Biochemist: The target is Cmr5, a type III-B CRISPR-associated protein from Halanaerobiales. Where does our antibody Fv sit on it?

Target sequence: MENKNVSLQISAYSYKCITEISDKKYKAKYKTIAKKLGQMILKNGLIQTLVFLHSKNKDEHKQLIKHLVKWWEKTSRLDGSLVTKEIDYEDEEMSTANQKALEKVTQLSSKNYKLYTKESLKLSIWLARLADGMIADEE

Starting heavy (HC) and light (LC) chains: VH: EVQLEESGPELVKPGASVKISCKASGYTFTDYLINWLRQKPGQGLEWIGWVVGDFDEYNEKFKDKATLTADTSSSIVYMHLSSLTSDDNAVYFCTRTDWGGTLEYWGEGTLLTVSS VL: DILMTQTPLSLPVSLGDQASISCRSSQSLLIYNDFTFLEWYLQKPGQSPTLLIYKLFTRYSGVPDRFSGSGSGTDFTLKISRVEAEDLGVYYCFQGFQEPYTFGAGTKLEVK

Modelled complex:
């Protein structure tokens, strides 16, 4: 099991996420919700945060959920397969894939749920840092 | 106004444990992380770890020395240091960082003296 | 761990002189050529450190424009265009890019 440079992996991953968003019409809305993600998770928990984002289901919400799920798949600090095993964002509509991910999160053990929550908080730190620095506010 | 009020100086014997507190005010406590750092006499700064709510992260060097906790109802962060030796003599700072990692607000520091 | 190496460790100056402090990281902070998580702090005698510069070259609120940060990749510089008495103390560079977060050993700016 490799632990090397996980902080570097999360920053590089987050940079790619923000770069993907930076040419989209919804980039400012994504910035707004990304900057709030950490406090939402702390106050309401991961499941409730995902339920909220999925219920809104606009482009910025769908992308944010996808960015979380793809991080869970990538990071060596989780067994990402507990959620991502049957999800393929390349072959599925994003809202459908996001729904599957949410359903799997509700089935996590307490131990794994806490691990997923911690990873999501760590990602939210980086997404907020980079969105704040790289995306302009709405005109 | 953001303020971080650290507990007062500690004088302890080798082998003891100590718990240093950092009381935060002037902001929504759960919106920011608290970092802990130390500065040995005449030396530079070392990062110990951060805490927010029930979540913490540590510099591996301090993983067996320090335990960070937060009491969100009182807006106080605690650092527990165990098995103290003279190598632990230092000033310990708490700092608040935004989600971006910048150490914007600092406590005044807590002097820890471990002596026989 | 990312090692942060500062030079010089002691920098005696006359008031009014320009001062230049170097910081070198053992690994590139380059993922962000336009956006680097390098910071500078000043610790005056008997005080806690205070933030001067973040994101490589952005001055924190209230920091005079005689302070400027620059650099790229692994090599960073803090410049003070005209040193004043209130600028004396120890300067630290800091990377908050990769855990464990690390500081340079410090550069003491003092009157010669």
């Amino acid at each position: 099991m490799e632990n090397k440079n996980v902080s570097l992996q999360i920053s590089a991953y987050s940079y790619k996420c923000i770069t993907e968003i930076s040419d989209k019409k919804y980039k400012a809305k994504y910035k707004t919700i990304a900057k709030k993600l950490g406090q939402m998770i702390l106050k309401n928990g991961l499941i409730q945060t995902l339920v909220f984002l999925h219920s809104k289901n606009k482009d910025e919400h769908k992308q944010l959920i996808k960015h979380l799920v793809k991080w869970w798949e990538k990071t060596s600090r989780l067994d990402g397969s507990l959620v991502t095993k049957e999800i393929d964002y390349e072959d599925e509509e994003m809202s459908t894939a996001n729904q599957k991910a949410l359903e799997k999160v509700t089935q996590l053990s307490s131990k794994n749920y806490k691990l997923y929550t911690k990873e999501s908080l760590k990602l939210s730190i980086w997404l907020a840092r980079l969105a704040d620095g790289m995306i302009a506010d709405e005109e | 106004e953001v303020q971080l009020e650290e507990s007062g100086p500690e004088l302890v014997k080798p082998g003891a444990s100590v718990k240093i507190s950092c009381k935060a005010s002037g902001y929504t406590f759960t919106d920011y992380l608290i970092n802990w750092l130390r500065q040995k006499p005449g030396q530079g700064l070392e990062w110990i770890g951060w805490v927010v709510g029930d979540f913490d992260e540590y510099n591996e060097k301090f993983k067996d020395k320090a335990t960070l906790t937060a009491d969100t109802s009182s807006s106080i962060v605690y650092m527990h240091l165990s098995s103290l030796t003279s190598d632990d003599n230092a000033v310990y700072f708490c700092t608040r960082t935004d989600w971006g990692g910048t150490l914007e607000y600092w406590g005044e520091g807590t002097l820890l003296t471990v002596s026989s | 761990d990312i090692l942060m190496t500062q030079t010089p460790l002691s920098l005696p100056v006359s008031l009014g002189d320009q001062a230049s402090i170097s910081c070198r990281s053992s690994q590139s902070l380059l993922i962000y050529n336009d956006f680097t998580f390098l910071e500078w702090y000043l610790q005056k005698p008997g005080q806690s450190p205070t933030l001067l510069i973040y994101k490589l070259f952005t001055r924190y609120s209230g920091v005079p424009d005689r302070f400027s940060g620059s650099g790229s990749g692994t090599d960073f510089t803090l410049k003070i265009s005209r040193v004043e008495a209130e600028d004396l103390g120890v300067y630290y560079c800091f990377q908050g890019f990769q855990e464990p977060y690390t500081f340079g050993a410090g550069t003491k700016l003092e009157v010669k």

Structural biologist: On a mostly helical surface, where K43, K114, K118, K122 and R129 mingle with Y15, L42, W126 and L130. All structures and binding effects here are computed, not measured. Numbering runs sequentially along each chain, and residues without HC or LC are the target's.

Biochemist: True or false: predicted binding drops with HC V to P at position 52, D to S at 56 and G to L at 100, plus LC I to E at 31.

Structural biologist: True, it is predicted to bind less well. HC L100 gains packing against A128 and D132, but LC E31 loses the isoleucine's contact with Y15. Charge may suit that aromatic neighbor poorly, though four mutations share the result.

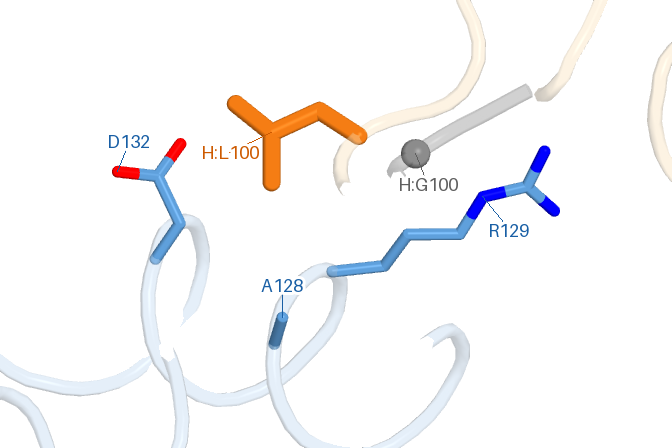
HC G to L at position 100 beside A128, R129 and D132, with old side chain gray, new orange and target residues blue. Each close-up shows one of several predicted models, with close polar atoms joined by dashes; the text follows the consensus of the predictions, so the two can differ.

Biochemist: Do HC D to W at position 31 and W to Y at 50, with LC I to S at 31, leave binding unchanged?

Structural biologist: No, predicted binding falls sharply. HC D31 formed a salt bridge with K43, and LC I31 touched Y15. The variant cannot be placed reliably, so contacts can't identify the cause.

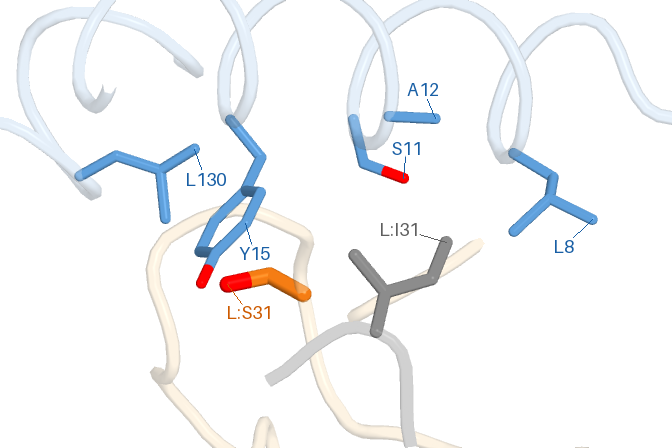
LC I to S at position 31, overlaid on the earlier pose near S11, Y15 and L130.

Biochemist: Better or worse with HC D to L at position 31 and F to L at 55, plus LC Y to N at 32 and E to R at 99?

Structural biologist: Far worse in the prediction, again without a trustworthy pose. HC F55 had nestled between L42 and L121, and LC Y32 against Y15. An arginine near K122 might be repelled, but that is conjecture.

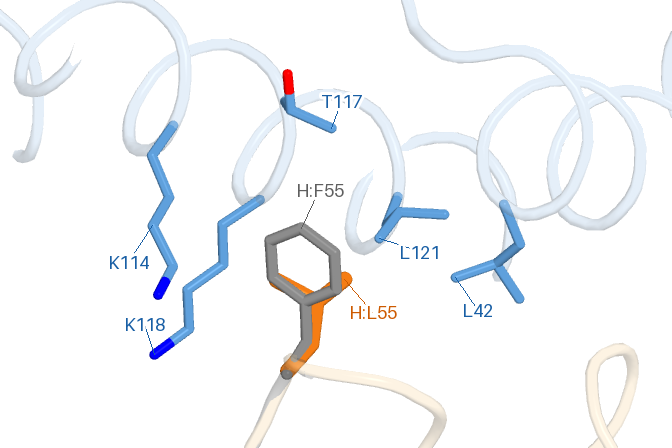
HC F to L at position 55, overlaid on the earlier pose near L42, K118 and L121.

Biochemist: True or false: HC L to I at position 33 and G to E at 100, with LC I to F at 31, weaken predicted binding.

Structural biologist: False, it is expected to hold level. LC F31 extends from Y15 to S11 and L130. HC E100 pairs with K35 but approaches the like-charged D132, so gains and costs may cancel.

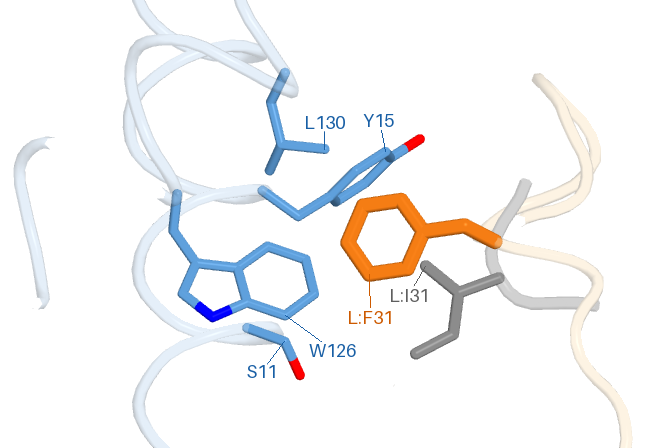
LC I to F at position 31 near S11, Y15 and L130, with the old binder overlaid on the new pose.

Biochemist: Is binding unchanged by LC I to V at position 31 and F to I at 97?

Structural biologist: Yes, roughly, as modelled. LC V31 still meets Y15, and LC I97 keeps W126 while losing L8. Smaller hydrophobic residues seem adequate here.

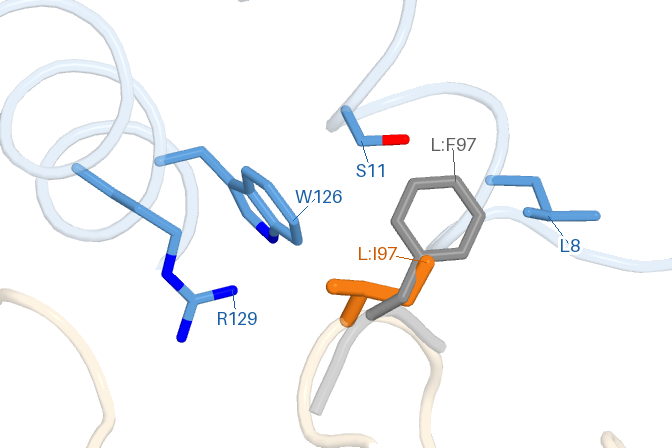
LC F to I at position 97 near L8 and W126.

Biochemist: Better or worse with HC L to I at position 33 and D to S at both 54 and 56?

Structural biologist: Predicted to be worse, so the start remains the best design so far. HC I33 rests against I125, and HC S56 retains the backbone hydrogen bond to K118. Removing two negative charges near K114 and K118 plausibly weakens attraction.

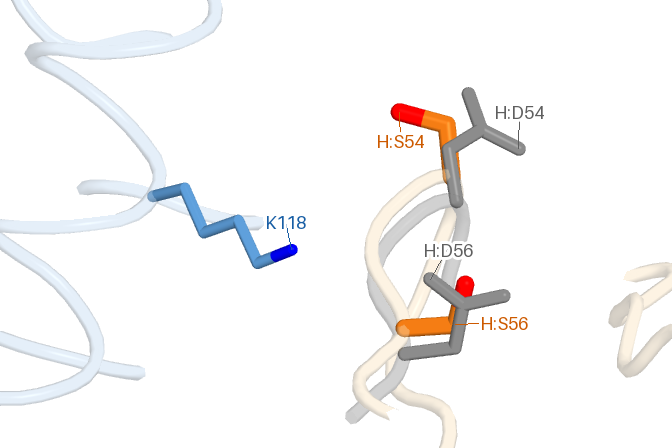
HC D to S at positions 54 and 56, with K118.

Biochemist: True or false: predicted binding suffers with HC D to L at position 31, W to Q at 99 and G to T at 100, plus LC G to N at 96.

Structural biologist: False, predicted binding improves, and all four carry forward. HC L31 trades the K43 salt bridge for packing against Q39, L42 and K43. HC T100 keeps its backbone hydrogen bond to R129, and LC N96 adds another bond to that arginine. These gains may outweigh losing HC W99's contacts with L42, L121 and I125, though no mutation is isolated.

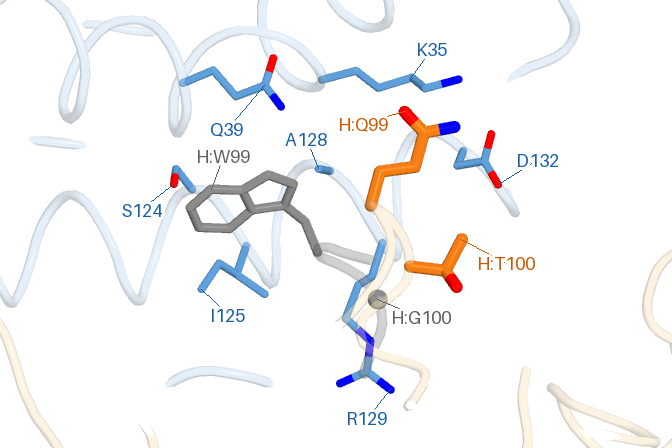
HC W to Q at position 99 and G to T at 100, near K35, A128 and R129.

Biochemist: Do HC Y to I at position 32 and D to L at 54, with LC I to V at 31 and F to V at 37, leave binding unchanged?

Structural biologist: No, it is computed to drop steeply. The HC mutations lose hydrogen bonds to Q39 and K114. LC V31 leaves Y15, and LC V37 keeps only W126, where phenylalanine also covered R129 and L130. Valine was tolerated at LC 31 before, which points toward the other three.

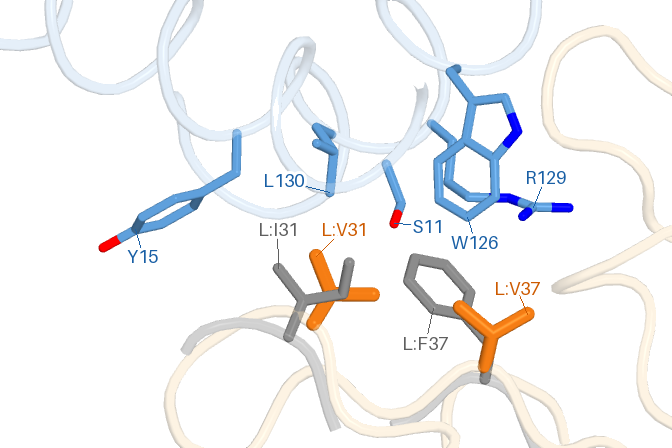
LC I to V at position 31 and F to V at 37, near Y15, W126, R129 and L130.

Biochemist: Better or worse with HC T to I at position 30 and V to P at 52, plus LC Y to T at 32 and F to I at 37?

Structural biologist: Much worse, by prediction. HC I30 gains K43, while HC P52 and LC T32 keep their partners, but LC I37 misses L130. Losing the ring may matter, or proline may strain the HC loop.

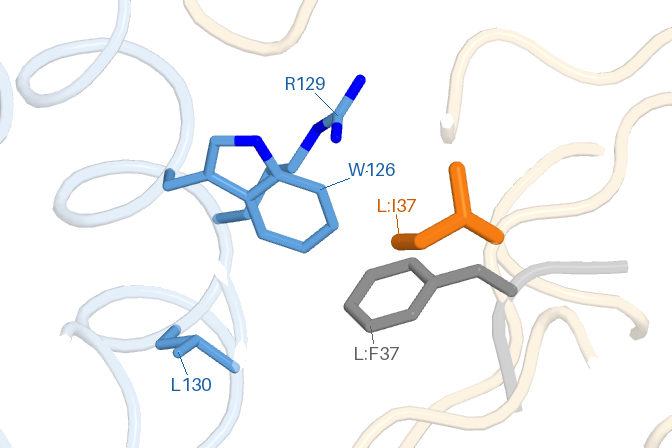
LC F to I at position 37 near W126, R129 and L130.

Biochemist: True or false: LC N to F at position 96 and F to P at 97 reduce predicted binding.

Structural biologist: False, it is predicted to bind about as well. LC F96 gives up hydrogen bonding to R129 but lies against it and W126, which LC P97 also touches. Packing apparently compensates. The mutations aren't kept.

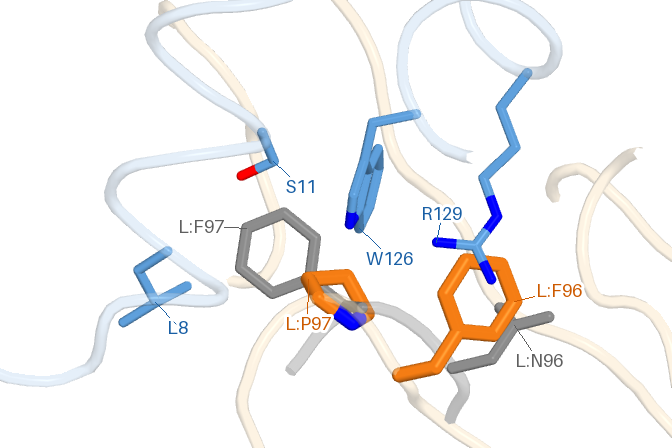
LC N to F at position 96 and F to P at 97, near W126 and R129.

Biochemist: Is binding unchanged by HC T to S at position 30, Y to M at 32 and D to N at 54, plus LC I to G at 31?

Structural biologist: No, modelled binding falls a long way, and the pose shifts. The hydrogen bonds to Q39 and K114 disappear again, and LC G31 has no side chain to offer S11 or Y15. Any of these losses could contribute.

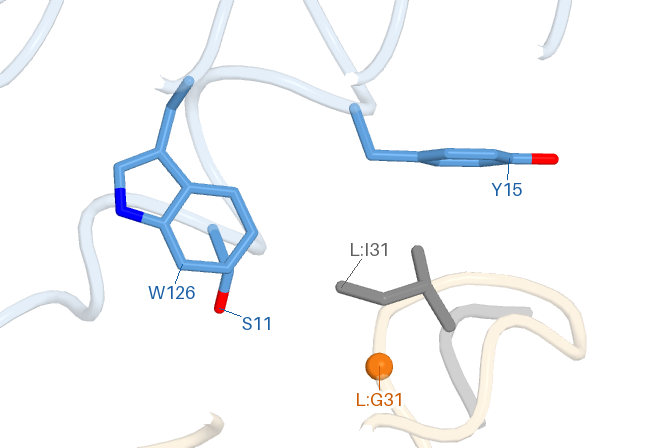
LC I to G at position 31 near S11, Y15 and W126.

Biochemist: Would HC F to L at position 55 and T to Q at 97 bind better or worse than the best design so far?

Structural biologist: Better, in the prediction, and both are kept. HC L55 touches K114, where phenylalanine also reached T117 and K118, and HC Q97 only grazes I125. LC F97 regains W126, but the contacts don't clearly explain the improvement.

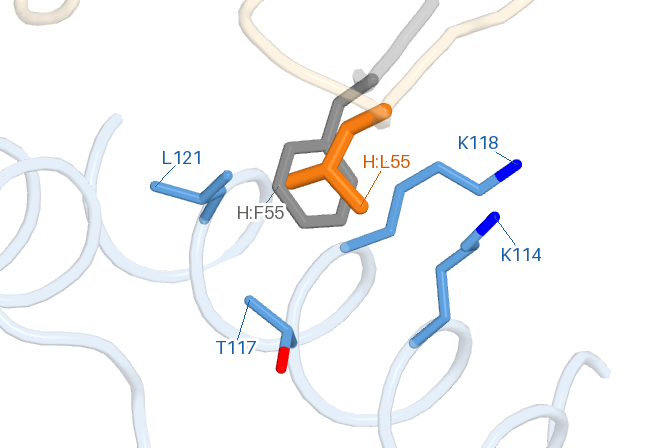
HC F to L at position 55 near K114, T117 and K118.

Biochemist: True or false: predicted binding declines with LC Y to A at position 32, D to N at 34 and F to L at 35.

Structural biologist: False, it is expected to rise, and all three stay. LC A32 keeps Y15 and adds M134, while LC L35 keeps G133 and swaps M134 for L130. Position 34 makes no lasting contact either way. Smaller side chains may let this loop settle against the helices.

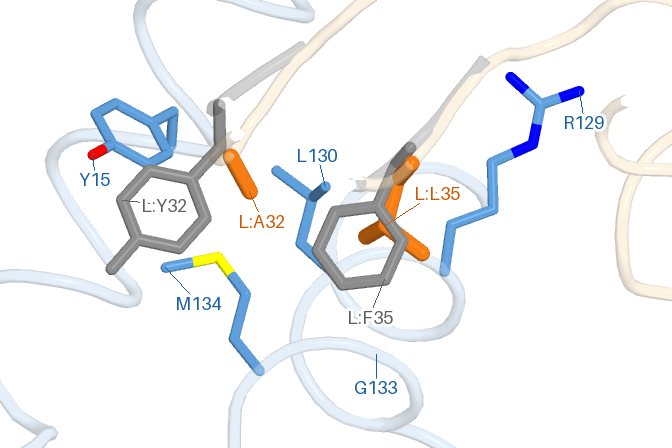
LC Y to A at position 32 and F to L at 35, near Y15, L130, G133 and M134.

Biochemist: Do HC D to E at position 56 and G to V at 101 leave binding unchanged?

Structural biologist: Yes, essentially, as computed, so neither is adopted. The longer HC E56 adds a salt bridge to K114. HC V101 makes no stable contact, and HC T100 loses its backbone bond to R129, perhaps offsetting the gain.

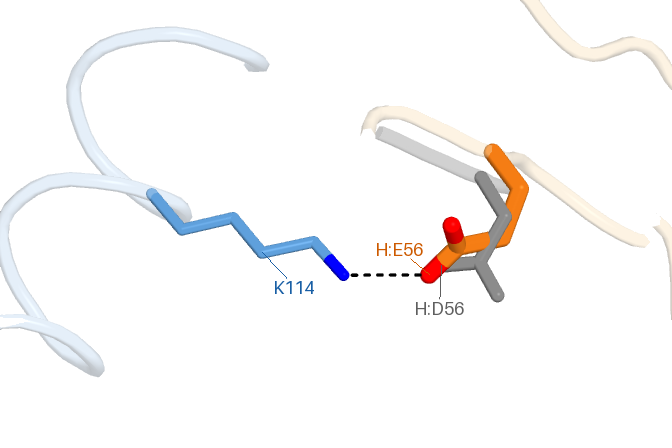
HC D to E at position 56 beside K114.

Biochemist: Better or worse with HC T to N at position 30, L to V at 55 and T to I at 100, plus LC F to V at 37?

Structural biologist: Worse, as predicted. HC V55 exchanges K114 and T117 for K118, and HC I100 adds packing on A128 and R129. LC V37 still touches W126 and R129, so contacts explain little, though every step removing that ring has fared worse.

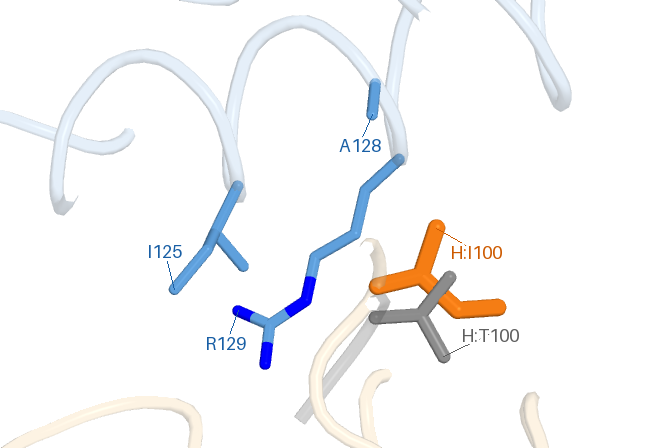
HC T to I at position 100 near I125, A128 and R129.

Biochemist: Which design comes out best?

Structural biologist: The one combining steps 7, 12 and 13. It has a confidently modelled interface and is predicted to bind far better than the start.

Its sequence: VH: EVQLEESGPELVKPGASVKISCKASGYTFTLYLINWLRQKPGQGLEWIGWVVGDLDEYNEKFKDKATLTADTSSSIVYMHLSSLTSDDNAVYFCTRQDQTGTLEYWGEGTLLTVSS VL: DILMTQTPLSLPVSLGDQASISCRSSQSLLIANNLTFLEWYLQKPGQSPTLLIYKLFTRYSGVPDRFSGSGSGTDFTLKISRVEAEDLGVYYCFQNFQEPYTFGAGTKLEVK

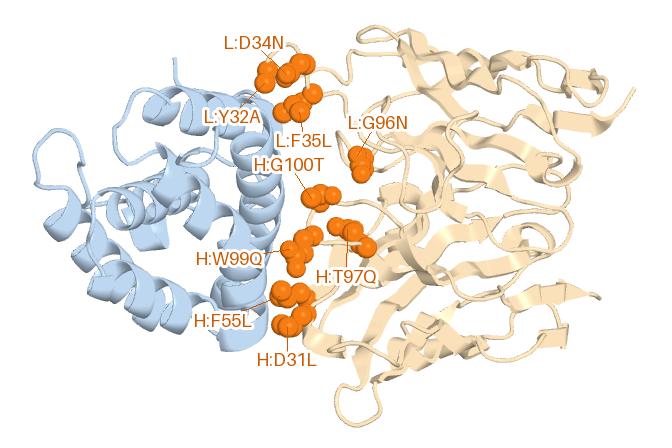
The final complex, target pale blue and binder pale orange, with side chains differing from the start as orange spheres.

Biochemist: What does this target want from a binder?

Structural biologist: The predictions favor acids at HC 54, 56 and 57 and LC 99, facing K114, K118 and K122, and leucines at HC 31 and 55, against L42 and K114 respectively. At R129 they favor hydrogen bonds from HC T100's backbone and LC N96, though packing can substitute for the latter. The patch around Y15, W126 and L130 suits a hydrophobic LC 31, compact LC A32 and L35, and an aromatic LC 37.

They disfavor removing those acids, replacing HC Y32 or LC F37, proline at HC 52, and polar residues or glycine at LC 31. Because mutations came in groups, each preference is an inference: both favored HC leucines first appeared in a variant predicted to bind far worse.